Sequence edits in a minibinder against a putative gamma-glutamylcyclotransferase

The target is a putative gamma-glutamylcyclotransferase from Methylococcus.

Target sequence: MRLSCFPRAKSRMDGLSHNFVFIRRTQLQTSLFAYGTLQLPEVMAAVTGRTFAAVPAWLFDHARYRLRHRIYPGLRRETGAVTAGTLFLGLDPQALARLDRFEDGFYTRTGVMVSTVELGCQPAQVYLIPPCSEHLLVYRGWSLDDFIRTHASAYVRRCRRQFR

Starting binder sequence: SEVEALERELDRLLEDFETSPESQEALRRDPSASLTDLLQRTQEINEKVQEATGSDEPPPENPRLTALSQKVQSVQKELIRRAQ

Folding the sequences together gives this model.
Amino acid sequence: MRLSCFPRAKSRMDGLSHNFVFIRRTQLQTSLFAYGTLQLPEVMAAVTGRTFAAVPAWLFDHARYRLRHRIYPGLRRETGAVTAGTLFLGLDPQALARLDRFEDGFYTRTGVMVSTVELGCQPAQVYLIPPCSEHLLVYRGWSLDDFIRTHASAYVRRCRRQFR
Amino acid sequence: SEVEALERELDRLLEDFETSPESQEALRRDPSASLTDLLQRTQEINEKVQEATGSDEPPPENPRLTALSQKVQSVQKELIRRAQ
């Protein structure tokens, strides 16, 4: 049953309804599953200019690997594997556009379903290495902790310069 | 081998969870928190599995690593389901 109105101007009533929640149509919102450097709030903020609510999430049948000549990782479909990451919520189209410019052209952004404890199964966008770019993978695990220890400060400064 | 050590680590983690009075008490008191903690511990093992497969090229098939990865996935799916 729909509250009648969107309000209400459009169909309702209803105090009881919550008003125009009206999540405005201009606030089309998307969830993003991040498995690499975007999990760091400083990186996300440097790229998008914003902070988003986030929960832990798991993406099954995908594996995270290092990329040749890069300090950030790639993700590919791989039956039986699992990748833990962060589900960011409420990304507006401008944030997604900035992320699309931030990510190298060899990624493909696509829809997946992720598992969360807090929110159950959730649709999300993710940046994958498509089969045509799998030659870029180094089949060794990528570690966020290692990245934080060895690269994160310089990387954040680089991101800030790029997205001033 | 490194794979055998990881298999034992996972088996020990699950066995301790199932048999430890402390773990069973925690599970009874707060199932979601207890299962989420176990889920995070299995994730640490999963990260070691990914490091153990390391190769610059697609590795030759390793059935034992593949089976271990699938076991981790199955365990994590069940833990998430129970913790929800």
């Amino acid at each position: 049953m729909r509250l009648s109105c969107f309000p209400r101007a459009k169909s309702r009533m209803d105090g009881l309804s919550h008003n125009f929640v009206f999540i405005r149509r201009t606030q089309l919102q998307t969830s993003l599953f991040a498995y690499g450097t975007l999990q760091l709030p400083e990186v996300m903020a440097a790229v998008t200019g914003r902070t988003f609510a986030a929960v832990p999430a798991w993406l099954f049948d995908h594996a995270r690997y290092r990329l040749r000549h890069r300090i950030y990782p790639g993700l590919r479909r791989e039956t039986g594997a699992v990748t833990a990451g962060t589900l960011f919520l409420g990304l507006d189209p401008q944030a997604l556009a900035r992320l699309d410019r931030f990510e190298d052209g060899f990624y493909t952004r696509t829809g997946v379903m992720v598992s969360t404890v807090e929110l159950g199964c959730q649709p999300a966008q993710v940046y994958l290495i498509p089969p045509c770019s799998e030659h870029l993978l180094v089949y060794r695990g990528w570690s966020l902790d290692d990245f934080i220890r060895t690269h994160a400060s310089a990387y954040v400064r680089r991101c800030r310069r790029q997205f001033r | 081998s490194e794979v055998e050590a990881l298999e034992r680590e996972l088996d020990r983690l699950l066995e301790d969870f199932e048999t430890s009075p402390e773990s069973q008490e925690a599970l009874r008191r707060d199932p979601s928190a207890s299962l989420t903690d176990l889920l995070q511990r299995t994730q640490e093992i999963n990260e070691k599995v990914q490091e153990a497969t390391g190769s610059d090229e697609p590795p030759p098939e390793n059935p034992r690593l593949t089976a271990l990865s699938q076991k981790v996935q199955s365990v994590q799916k069940e833990l998430i389901r129970r913790a929800q």

All structures and binding outcomes described here come from computational prediction, and none has been measured.

1. Q76I is predicted to be beneficial and becomes the running best. In binder helix 4, the glutamine lies against target F60 and V82, whereas the isoleucine contacts target W58 and F60. A branched hydrocarbon side chain probably suits these aromatic strand residues better than a polar amide does.

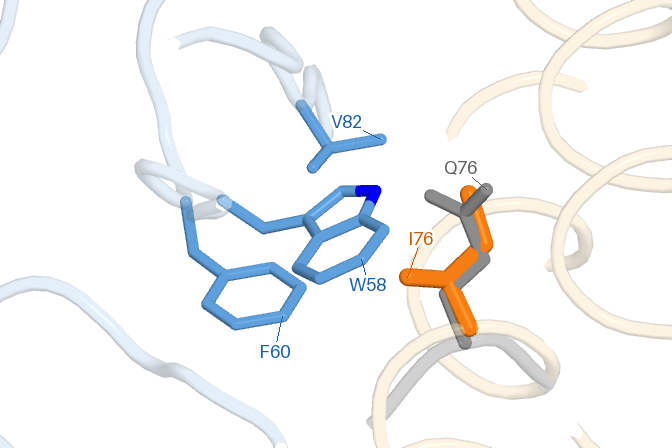
Q76I beside target W58, F60 and V82, with the old side chain in gray, the new one in orange and target residues in blue. Throughout, dashed lines are the polar contacts of just the one model drawn; the description keeps to bonds found in a majority of the models.

2. Q50R ranks about level with the running best and is not retained. This helix 3 position exchanges a hydrogen bond to the backbone of target V82 for one to target Y65 and a salt bridge with target E78. The new polar contacts may simply offset the lost one.

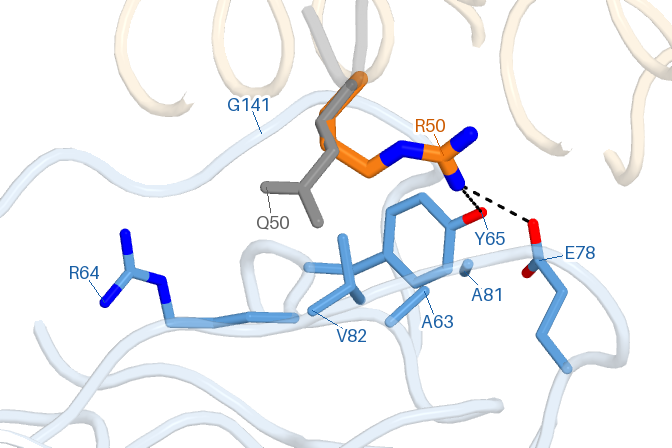
Q50R with target Y65, E78 and V82.

3. G54M/D56A/Q70N is disfavored by the calculation and is dropped. In the binder loop, M54 rests on target R140, which the glycine only grazes, but position 56 loses its backbone hydrogen bond to target R68. Binder residue 70 remains marginal to target G80. Replacing glycine and aspartate may change the loop's preferred shape, although no edit is isolated.

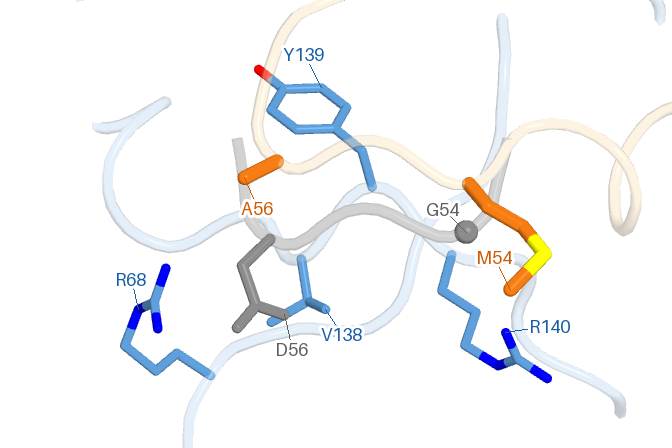
G54M and D56A near target R68, Y139 and R140.

4. S32N/Q50R/S69A is predicted to bind more tightly and becomes the running best, with Q76I retained. In helix 3, where S32 has no stable contact, N32 meets target P56 and V117 and hydrogen-bonds to target E118. In helix 4, A69 sits against target G80 in place of the serine's backbone-directed hydrogen bond. Binder R50 gives up the glutamine's bond to target V82 and lies near the like-charged target R140.

The pose shifts, bringing binder P31, L35 and L39 onto target V117, W58 and V82, respectively, while binder Q43, N46 and S55 lose contacts. The added nonpolar packing may explain the gain, which belongs to the edits as a set.

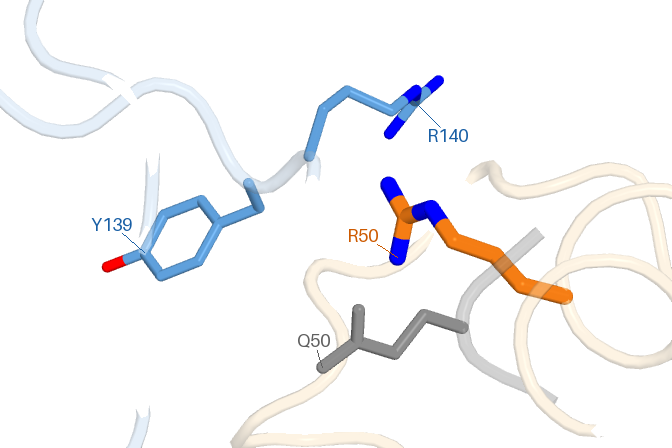
Q50R near target Y139 and R140, with the old binder laid onto the new pose.

5. A69H/I80L/Q84L ranks far worse and is discarded. Binder H69 scarcely reaches target G80, and the terminal L84 loses the glutamine's hydrogen bond to the target T116 backbone. Binder L80 keeps target W58 and S115 and adds F60. The binder moves, taking its P31 and N32 off their partners. Histidine may be too large for the close approach that alanine allows, but the edits are not separated here.

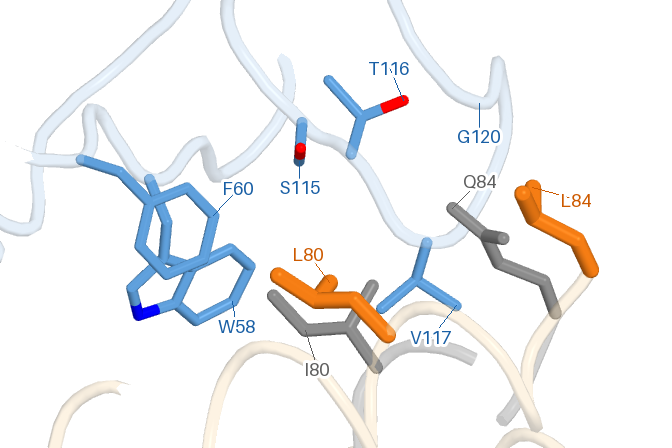
I80L and Q84L with target W58, F60, S115, T116 and V117.

6. N32A/P60Q/K77I is predicted to be neutral, leaving the running best unchanged. Binder A32 contacts target P56 and W58 but loses V117 and the hydrogen bond to E118. Binder loop residue 60 trades packing on target E78 for a hydrogen bond to target R76, and I77, like the lysine, touches target F60. The E118 bond thus appears dispensable, unless the other edits compensate.

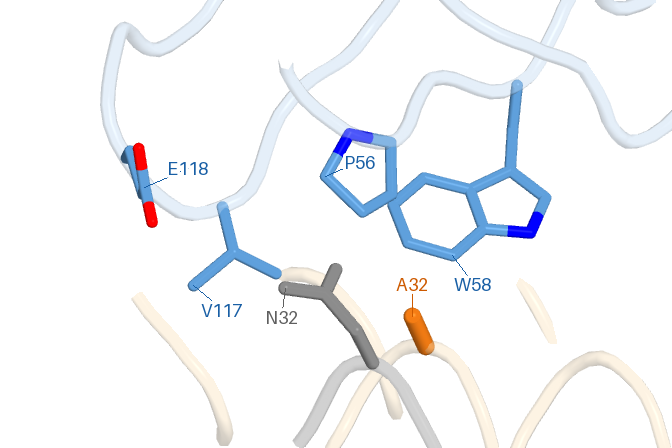
N32A among target P56, W58, V117 and E118.

7. L39V/R50L/I76H is predicted to bind more weakly and is not kept. Binder V39 retains target W58, V82 and A84, and L50 packs against target R140 without the charge repulsion. Binder H76, however, leaves target F60 for S115 and T116, hydrogen-bonding to the latter's backbone. In the shifted pose, binder Q73 loses its bonds to target D61 and the G80 backbone. Disruption of these helix 4 contacts plausibly outweighs any relief at position 50.

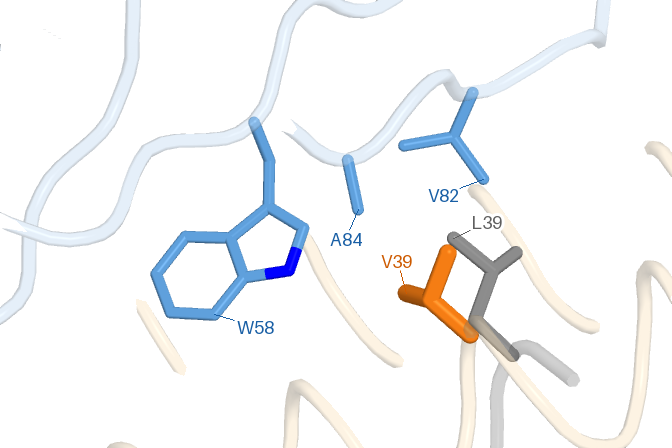
L39V against target W58, V82 and A84.

8. L35V/E47P/P60L is strongly disfavored by the calculation and is set aside. Binder V35 still touches target W58, L60 still touches target E78, and position 47 loses only glancing contacts with target R140 and G141. These small changes do not explain so large a decline. A proline inside helix 3 may be responsible, since it lacks the amide hydrogen that a helical backbone bond requires.

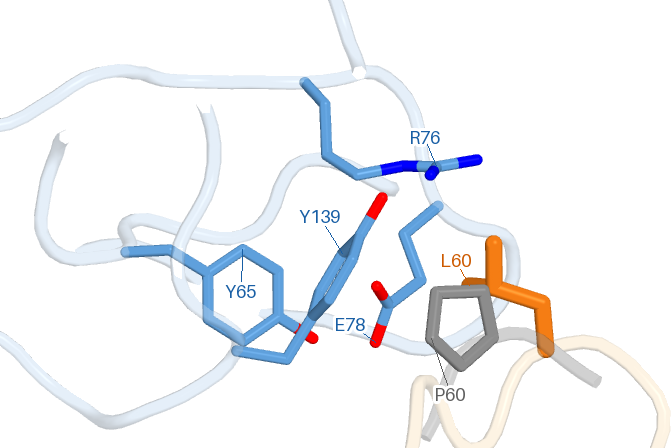
P60L near target Y65, R76, E78 and Y139.

9. N32H/P58M/T66H ranks worse, so the running best stands. Binder H32 exchanges target V117 and E118 for packing on A57 and W58 and hydrogen bonds to the A57 and G85 backbones, while keeping P56. Binder M58 only brushes target Y139, against which the proline packs, and H66 loses a faint contact with target T79. Losing the rigid proline beside an aromatic ring may cost more than the new bonds return.

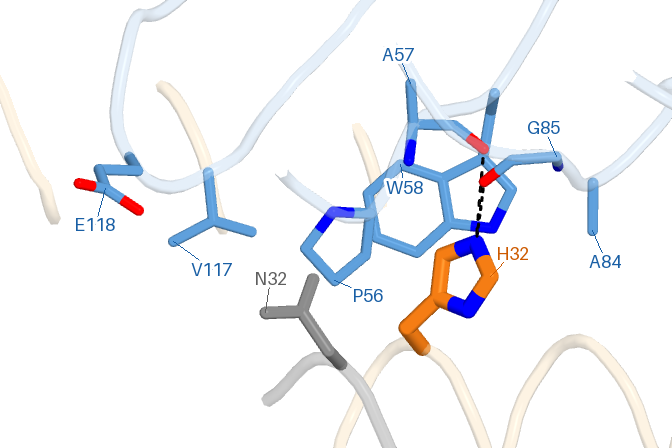
N32H with target P56, A57, W58, G85, V117 and E118.

10. R50Y is predicted to be deleterious and is not adopted. The tyrosine lies against target R140, removing the like-charge pairing, and binder D56 gains contacts with target V138 and Y139. These apparently favorable changes do not account for the outcome, though a rigid, bulky ring may fit poorly here.

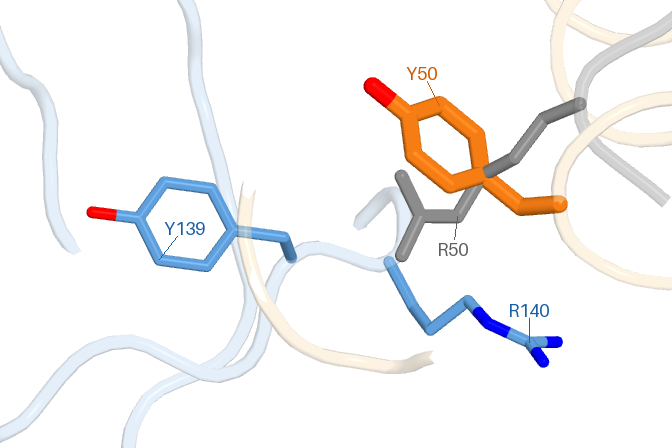
R50Y beside target Y139 and R140.

11. N32Q/L39I/Q84Y is predicted to be harmful and is left behind. The longer binder Q32 keeps target P56 and reaches W58 but loses V117 and E118. Binder I39 no longer meets target A84, and Y84 holds neither of the glutamine's contacts with target T116 and V117. The pose also shifts, breaking the bond from binder Q73 to target D61. A loosened hold around target V117 is one possible cause.

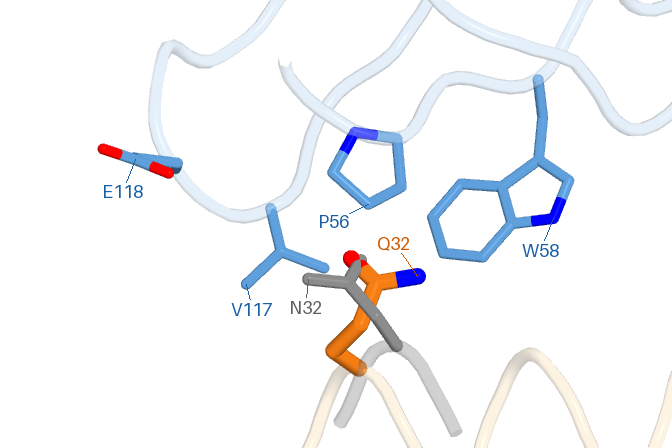
N32Q near target P56, W58, V117 and E118.

12. E47K/R50M/Q70R ranks about the same as the running best, which stays in place. Binder K47 and M50 have no lasting target contact, and R70, like the glutamine, only skims target T79 and G80. Binder A69 and Q73 lose packing and a hydrogen bond, respectively, at target G80. Removing the like charge next to target R140 again brings no net gain, suggesting that the repulsion costs little.

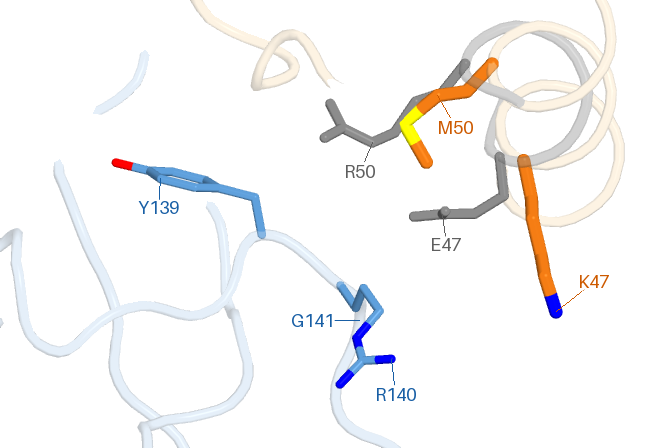
R50M and E47K near target Y139, R140 and G141.

13. I80L is predicted to be harmless but no improvement, and is not carried forward. The leucine keeps target W58 and exchanges S115 for F60, while binder Q73 loses its bond to the target G80 backbone. Either aliphatic isomer seems to suit this aromatic surface. The large decline in candidate 5 therefore more likely involves A69H, Q84L or the combination.

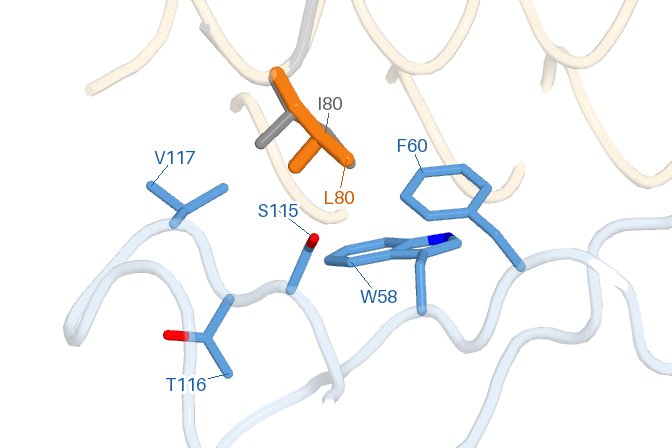
I80L against target W58, F60 and S115.

14. T42L/P60F/A69F is predicted to bind far more weakly and is discarded. Binder residue 42 makes no steady contact before or after, while the new phenylalanines lose the contacts that binder P60 and A69 make with target E78 and G80. The binder shifts, and its P31 and N32 lose contacts, as in candidate 5. Both candidates put a ring at position 69, which suggests limited room there without proving it.

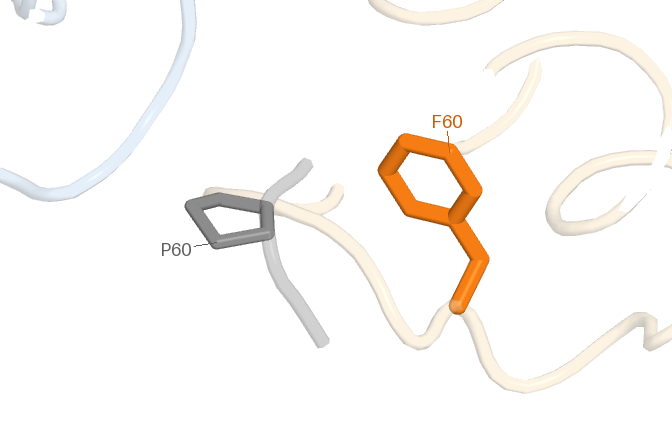
P60F with the old binder laid onto the new pose and no target residue close enough to be drawn.

15. L35W/P60M/Q73N is disfavored by the calculation and is not retained. Binder W35 loses the leucine's packing on target W58, and M60 leaves target E78. Binder N73 keeps its bonds to the target G80 and A81 backbones but, being shorter than glutamine, may be unable to reach target D61 and V82, both of which it loses. The pose shifts and binder P31 and N32 lose contacts, so the cause cannot be assigned to one edit.

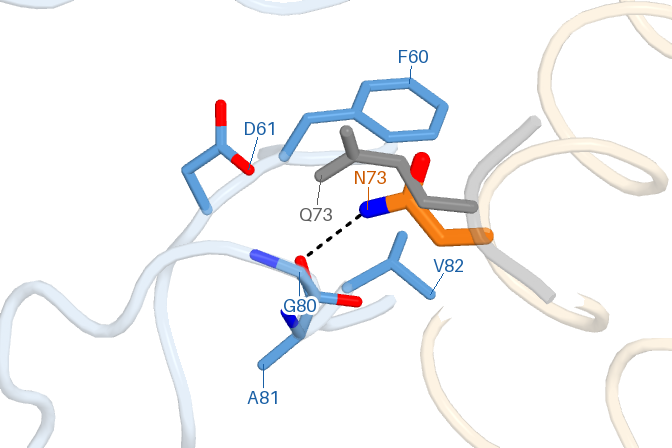
Q73N with target F60, D61, G80, A81 and V82.

16. I76D ranks far worse and is not kept. The aspartate makes no stable target contact, the isoleucine's packing on target F60 disappears, and the binder adopts a different pose. Burying a carboxylate against an aromatic face is probably too costly, consistent with the predicted preference for isoleucine over glutamine at this position.

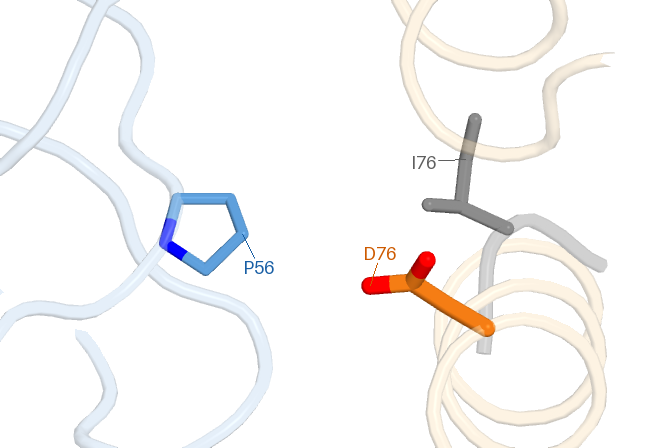
I76D with target P56, the old binder being laid onto the new pose.

The best design overall is candidate 4, which carries S32N/Q50R/S69A/Q76I. It ranks far better than the starting binder, and its interface is predicted with confidence.

Final binder sequence: SEVEALERELDRLLEDFETSPESQEALRRDPNASLTDLLQRTQEINEKVREATGSDEPPPENPRLTALAQKVQSVIKELIRRAQ

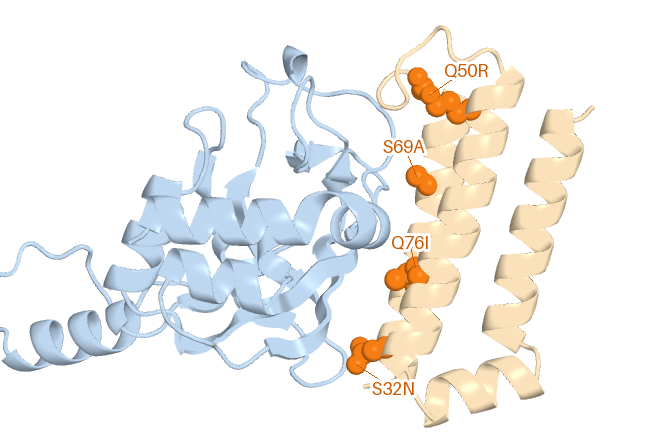
The final complex, with the target in pale blue, the binder in pale orange and side chains that differ from the start as orange spheres.

The predictions favor a binder that covers target W58, F60 and V82 with aliphatic side chains from helices 3 and 4. The clearest preference is for isoleucine at binder position 76, supported by leucines at 35 and 39 and isoleucine or leucine at 80. Beside this patch, binder Q73 hydrogen-bonds to target D61 and the G80 and A81 backbones, and a small residue appears to suit position 69. Binder P31, N32, A83 and Q84 gather around target V117, while the binder's loop prolines 58 and 60 rest on target Y139 and E78.

The calculation disfavors aspartate at binder position 76 and tyrosine at 50. With less certainty, because these edits come in groups, it also disfavors rings at 69, proline within helix 3, a shorter amide at 73 and large nonpolar residues at 84. Adding a salt bridge or relieving charge repulsion at position 50 yields no predicted gain in these candidates.